The starting design is a 92-residue helical minibinder set against a sulfofructose kinase from Xanthobacteraceae.

Target sequence: MAHVLIAGSINVDRLWRLAGPLAAGGRVTHGGTELRIGGGGFGTGATLLALGHHVTLVTTLSTDDAGRACLEALSRLRFDVRHVRLTEAPTVPLEIFIDPSGERTILAPATTEARRLTALPPATVDMAYVNVRRAEPGLLAELAGRTRVVAQVPLEAGEHRPAEILVASASDHAFPSGEGALRQARQIGSPALSALVLTDGARPVEVCDDAGRSGVPVAPLTRPMDTTGAGDVFAAGLIDGLLRGAPAVAAVRRGNEIAARFLADRRAFWHDPVLSLSPVLRAEPR

Starting binder sequence: GDDDDDAEESRRYFDLYGQQGIIRMVESLTDEQKEELADLIFSNLSEEDREALRENYSDVRDVALVVLSQGLLTGEQAEEVVDLMRELRAEN

Here is the predicted structure of the unmutated complex.
Amino acid sequence: MAHVLIAGSINVDRLWRLAGPLAAGGRVTHGGTELRIGGGGFGTGATLLALGHHVTLVTTLSTDDAGRACLEALSRLRFDVRHVRLTEAPTVPLEIFIDPSGERTILAPATTEARRLTALPPATVDMAYVNVRRAEPGLLAELAGRTRVVAQVPLEAGEHRPAEILVASASDHAFPSGEGALRQARQIGSPALSALVLTDGARPVEVCDDAGRSGVPVAPLTRPMDTTGAGDVFAAGLIDGLLRGAPAVAAVRRGNEIAARFLADRRAFWHDPVLSLSPVLRAEPR
Amino acid sequence: GDDDDDAEESRRYFDLYGQQGIIRMVESLTDEQKEELADLIFSNLSEEDREALRENYSDVRDVALVVLSQGLLTGEQAEEVVDLMRELRAEN
């Protein structure tokens, strides 16, 4: 068991199951809606807890009913929430539209996109995981000065993520081929960055380090399945491997293993009925 | 008992009343009664927990939710907090 600090978002996701495809200017009916806890801090944190680690969560939640419902869910899952900050700004859910083909359309509020990490506790931890869009200048450099850091490359341009390992998805970020990938990653992170880890769905995970570029295979899917959250679970497995003393390539293999186990049985890491916020938040439709 | 056992006893009060139950009990209190509840809670916390909660949670109803759900009090201390909430509520 290790102690991981996670600086990452907690979202309320409102899922709408559509009777047909969503079209601009059209009309479509829906079969109902569901509220779920989500966010990058949630998926990786819940998985690390399931792997037997202690997780301290640093995030902001609202004082409204939705924010408190998230706080209750996190507490029942055994997140350490002592450093979650409550604010009076209201929760604005992400609206997620799911059509019969499984296509997802996401409507994200501008306020969620503007959130900024402003403080970190002085606690000593074994590793920190940073998955935030924005942070106050200098905050993450101070963290990296006192602990090992794994960080997601943020969607927000101009942000720095000093870290031992940077993780990015090829769907979100384009990195140069060859030696240029690690060089660009070091500009985002620091010259001390040991590796860039590039995920690309079912294609091999690329590890870019001083030894070159290594492809780590991803287990093929045996059937169509919901892959939502696999990236967050991969990050947890990567962190677990690093905490065990594995080098980057072996830790990535651990990440792929944990993600594959999650995809085979989502309840192994995430107890799906407990993740619903609907029983607490909504008046039932009549 | 063991620290884990005490934490689990404290969490049972959270399970018994639920979030809404705790919120309703604390919201029924006057400002003076809330101060009395806060004094009891904070006097029983470790210095580290007191500092963290004071930094991050400004409302005593949220402090009560966190201390019970996180098992930051012994079972006896959690019982004292719950008993005080009920006693103060009954005075209104």

Every structure and binding verdict here comes from computation, with nothing measured in an experiment.

The binder covers a target helix and the loop and strand that follow it, roughly R68 to L86. Binder F14 and Q19 rest on the helix, while N56, Y57 and Q70 hydrogen-bond to the loop's backbone. Salt bridges include binder D49 with target R82 and binder D62 with target R68. Each variant makes replacements in the parent sequence, the best binder up to that point.

## Variant 1

What happens when Y57W enlarges a ring in a binder loop?

Result: Predicted affinity is far lower. Y57 hydrogen-bonds to the backbone of target V81 and V84 and lies against L86, whereas the variant has no reliable placement. Tryptophan is bulkier and lacks the hydroxyl, so it probably cannot reproduce that fit.

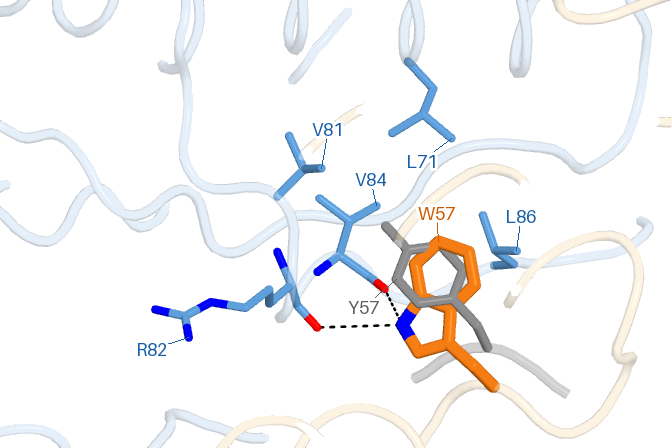
Y57W beside target V81, V84 and L86, with the old side chain gray, the new one orange and target residues blue. Only one of the repeated predictions is pictured each time, with dashes for its possible hydrogen bonds; the text goes by what most predictions agree on, which may be fewer bonds.

## Variant 2

How does Y57F fare together with D62Y in helix 5?

Result: The pair is far inferior by the score, and no dependable complex emerges. Phenylalanine lacks the hydroxyl that Y57 offers the target backbone, and tyrosine lacks the charge that pairs D62 with target R68. Either loss could be responsible.

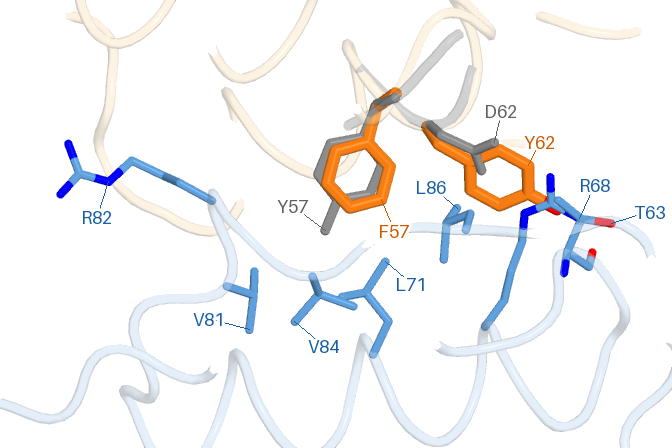
Y57F and D62Y laid onto the earlier design's pose, near target R68, V81, V84 and L86.

## Variant 3

What do Q19M and Q20K do in helix 2?

Result: Predicted affinity is higher, and this becomes the parent sequence. M19 gives up glutamine's hydrogen bond to the backbone of target R68, but lies along R68, A69 and E72 and bonds to E72 through its own backbone. Methionine may suit the nonpolar stems of those charged residues.

K20 grazes target V280, where Q20 has no lasting contact. Binder N56 also gains packing on target V84 and a backbone hydrogen bond with L86. Neither replacement can be credited alone.

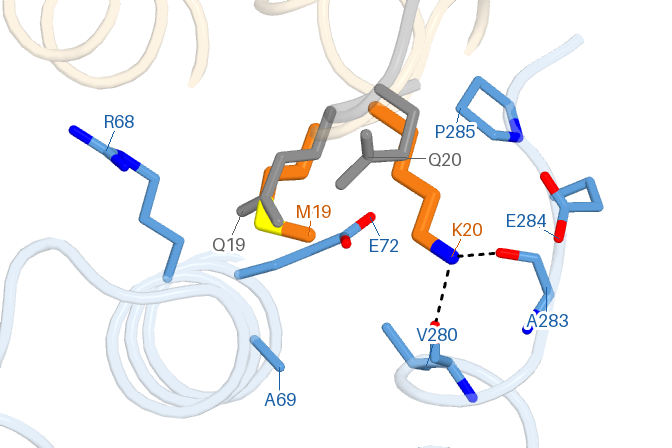
Q19M and Q20K near target R68, A69, E72 and V280.

## Variant 4

With M19 and K20 in place, what is the effect of Y57F and D62Y?

Result: They are again predicted to be very harmful, leaving the binder's position uncertain. The altered helix 2 apparently cannot make up for removing Y57's hydroxyl and D62's salt bridge to target R68.

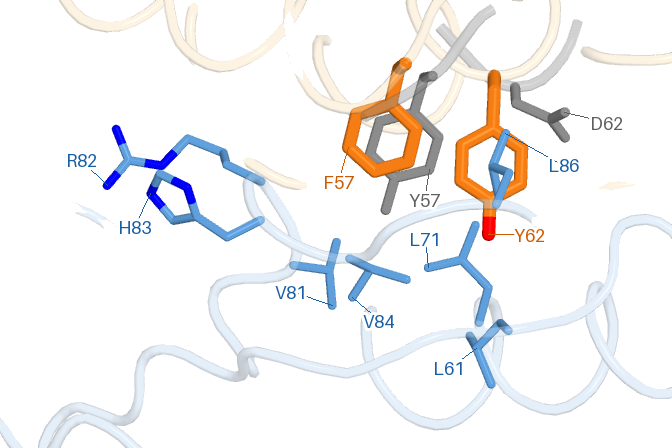
Y57F and D62Y near target L71, V81, V84 and L86.

## Variant 5

What follows from M19Q combined with K20L?

Result: Predicted affinity is much lower, with no trustworthy pose. The variant gives up the methionine lying along target R68, A69 and E72. Yet the starting design docks with Q19 and differs from this one only at position 20, which casts suspicion on leucine. K20's faint touch on target V280 does not explain such sensitivity.

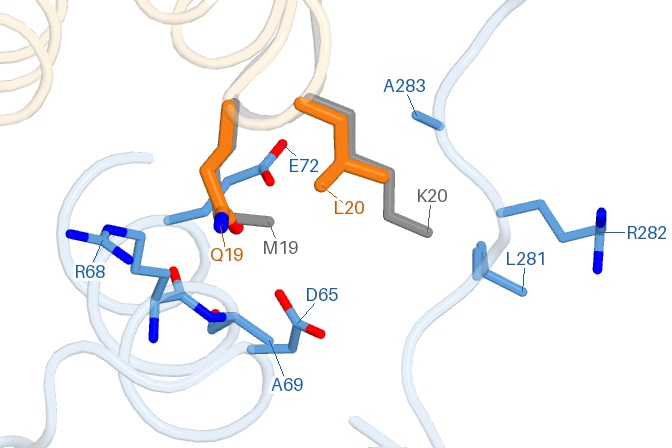
M19Q and K20L near target R68, A69, E72 and L281.

## Variant 6

What if K20G and Q70S shorten side chains in helices 2 and 5?

Result: This variant is far inferior by the score and cannot be placed reliably. Q70 reaches the backbone of target F79 and V81 and packs against D80 and V81, a distance serine may not span. Glycine could also loosen helix 2, so the cause is unresolved.

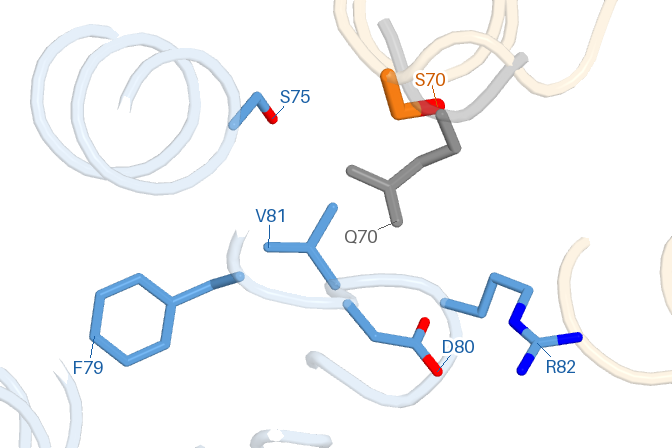
Q70S beside target F79, D80 and V81.

## Variant 7

How does the binder respond to F14L in helix 1 and L72P in a loop?

Result: The combination is predicted to be very harmful, and no clear binding mode remains. F14 spreads across target E72, S75 and R76, while binder L72 leans on target R82. Leucine may cover the helix less well than a flat ring, and proline may distort the binder's loop.

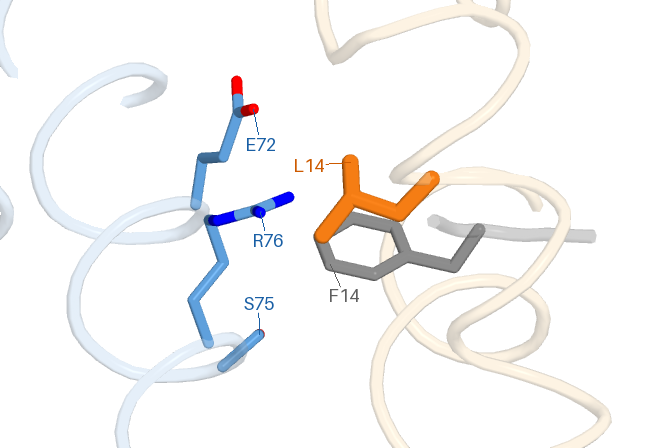
F14L beside target E72, S75 and R76.

## Variant 8

What comes of pairing F14R with A52F in helix 4?

Result: Predicted affinity is far lower, without a credible pose. Arginine at position 14 could pair with target E72, but could also be repelled by R76. A52 only brushes target R82 and H83, and a ring there might crowd them. Neither effect is isolated.

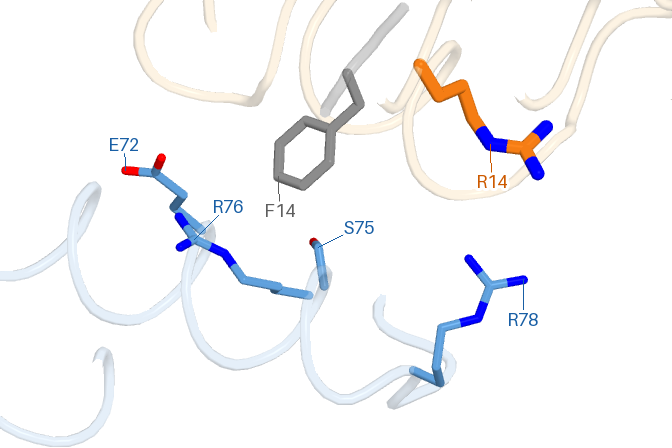
F14R near target E72, S75, R76 and R78.

## Variant 9

What does Q70F do on its own?

Result: It is inferior by the score. The ring packs against target R78, F79 and D80 but cannot make glutamine's hydrogen bonds to the F79 and V81 backbone. Binder K20 and I23 gain contacts with target L281 and R68, respectively, while M19 loses its packing on target E72 and N56 loses its recent gains. Added packing seems a poor substitute for the polar bonds.

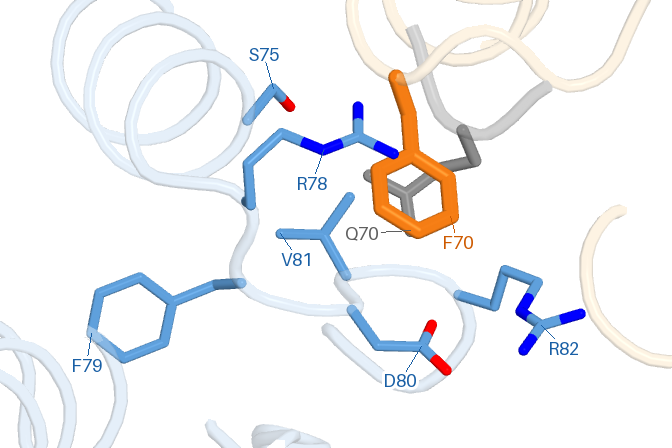
Q70F beside target R78, F79, D80 and V81.

## Variant 10

What is the effect of E27D and R61K, which both preserve charge?

Result: They are predicted to be helpful, and both enter the parent sequence. Position 27, in helix 2, has no lasting target contact either way. K61, in helix 5, still puts a positive charge near target R68, as R61 does. The contacts do not explain the gain.

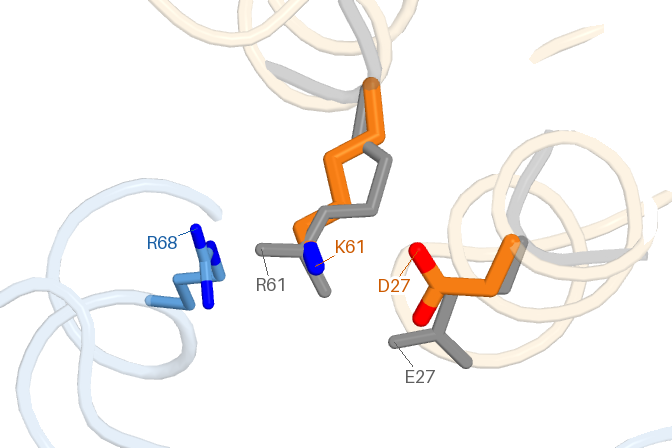
R61K and E27D, with target R68.

## Variant 11

How does I23Y in helix 2 fare?

Result: Predicted affinity is higher, and Y23 is carried forward. Isoleucine scarcely reaches target R68, whereas tyrosine packs against it. Aromatic rings sit well on arginine's long stem and flat charged tip, which plausibly accounts for the gain, even though binder Y57 loses some packing on target R82.

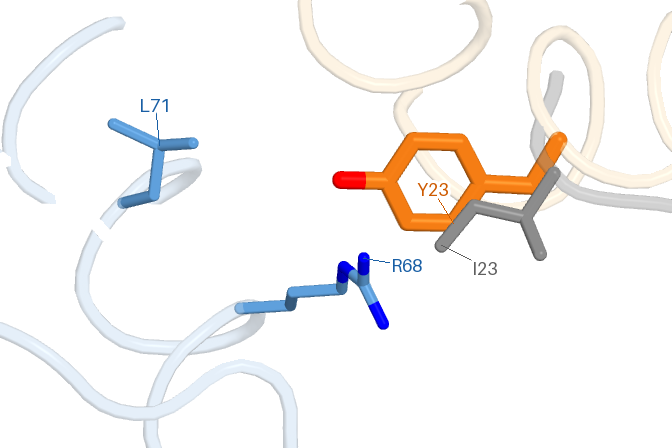
I23Y beside target R68 and L71.

## Variant 12

What happens when L72V trims a binder loop residue?

Result: The replacement is predicted to be harmless but no improvement, so the parent sequence keeps leucine. Valine only grazes target R82, which leucine packs against. That contact appears to contribute little.

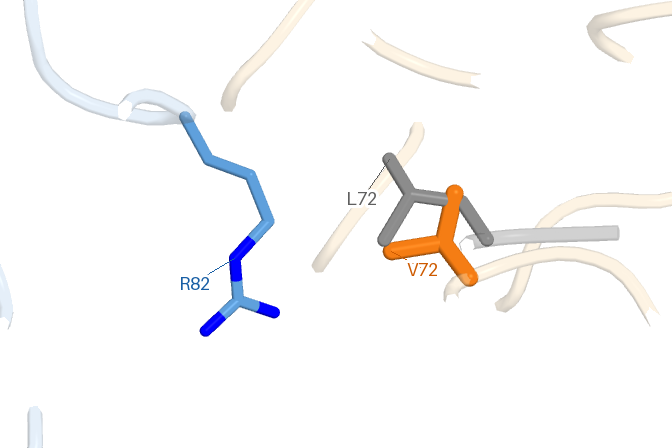
L72V beside target R82.

## Variant 13

What do N56E and Y57I do where helix 4 meets a loop?

Result: Together they are far inferior by the score. E56 keeps the contacts with target R85 and L86, but loses asparagine's hydrogen bond to the R82 backbone and its packing on H83 and V84. I57 touches only target L86, giving up L71 and the hydrogen bonds to V81 and V84.

Binder L53 also leaves target R82, while V66 gains contact with target L71. Neither new side chain normally donates hydrogen bonds, a likely reason for the drop, though their shares cannot be separated.

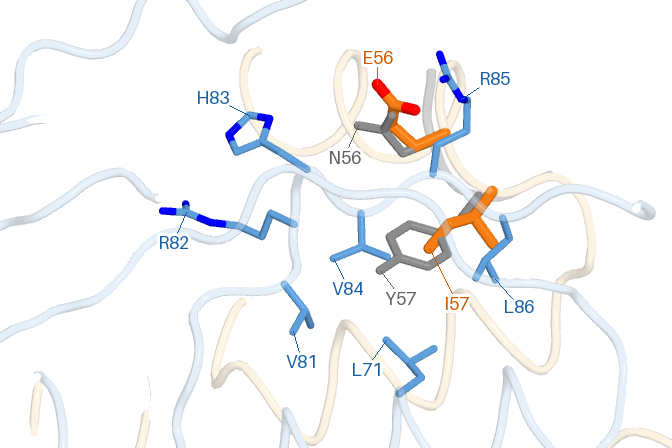
N56E and Y57I along target V81 to L86, with L71 nearby.

## Variant 14

Does L53I in helix 4 change anything?

Result: Predicted affinity is about the same, and L53 stays. Isoleucine loses leucine's contact with target R82. Meanwhile, binder E8 forms a salt bridge with target R78 and binder V66 meets target L71. These gains may offset the loss, or the lost contact may be minor.

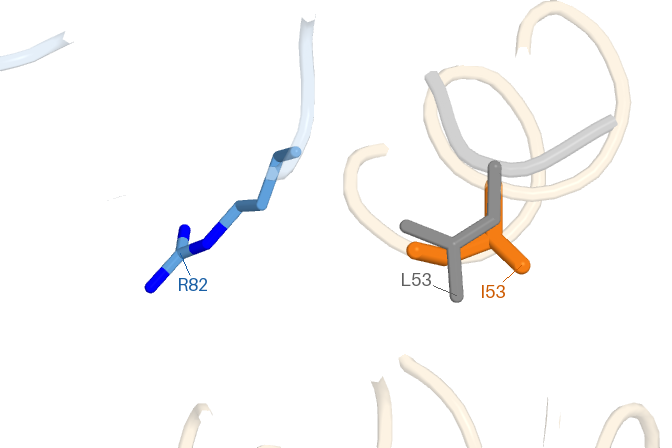
L53I near target R82.

## Variant 15

How do K20L and L53D perform together?

Result: They are predicted to be very harmful, with no settled pose. Aspartate might seem a match for target R82, but it removes L53's nonpolar bulk and could destabilize helix 4. K20 has no lasting target contact in this parent sequence, yet K20L also appears in variant 5, so either replacement may be responsible.

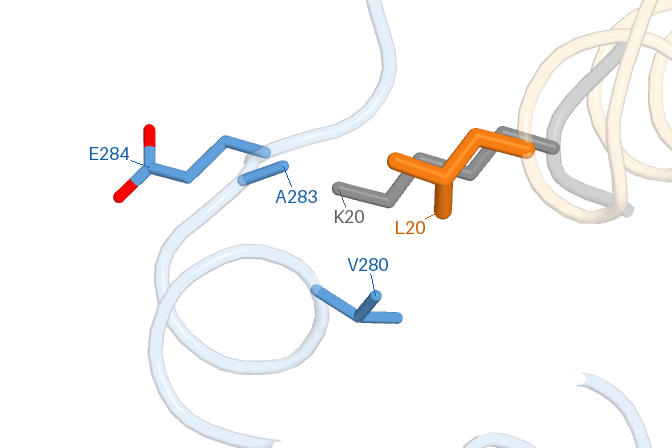
K20L near target V280, A283 and E284.

## Variant 16

What results from introducing charges with Y23K and L72E?

Result: Predicted affinity is lower. K23 forms a salt bridge with target D65 in place of tyrosine's packing on R68. The binder's new E72 only brushes target R82, without forming a salt bridge. Binder M19 loses its packing on target E72, while V66 gains target L71. Losing the ring is a plausible cause, consistent with variant 11, but it is not isolated here.

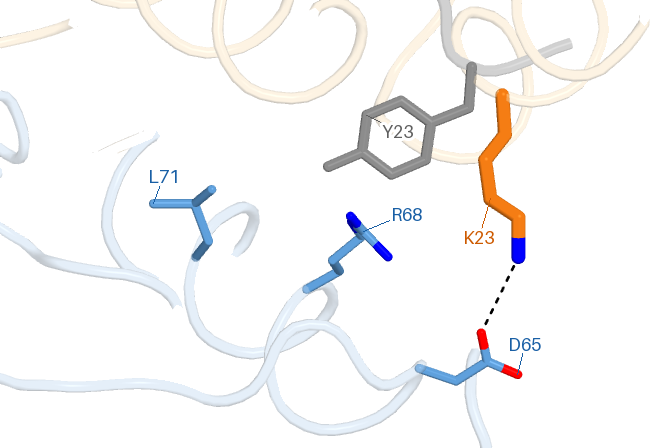
Y23K near target D65, R68 and L71.

## The resulting design

The best design is variant 11, which carries Q19M, Q20K, I23Y, E27D and R61K. It is far superior to the start by the score, and its interface is predicted with confidence.

Final binder sequence: GDDDDDAEESRRYFDLYGMKGIYRMVDSLTDEQKEELADLIFSNLSEEDREALRENYSDVKDVALVVLSQGLLTGEQAEEVVDLMRELRAEN

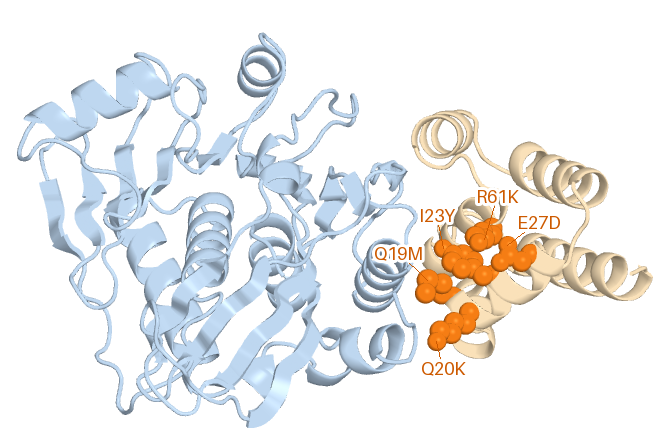
The final complex, with the target pale blue, the binder pale orange and side chains that differ from the start as orange spheres.

## What this target wants

Along the target loop from F79 to V84, the predictions favor side chains that can hydrogen-bond to the backbone: binder N56, Y57 and Q70. Single replacements support tyrosine at 57 and glutamine at 70, while the evidence for N56 comes from a paired change.

On the target helix, they favor broad or flexible packing groups. Binder Y23 against target R68 is the clearest case, with M19 and F14 supported only by paired changes. Binder D62 and D49 supply negative partners for target R68 and R82, although neither is tested alone. Binder positions 53 and 72 tolerate the similar nonpolar residues tried.

The predictions argue against tryptophan at 57, phenylalanine at 70 and leucine at 20, and more tentatively against exchanging packing residues for charges. On this arginine-rich surface, they favor keeping the hydrogen bonds to the target backbone and adding packing around them.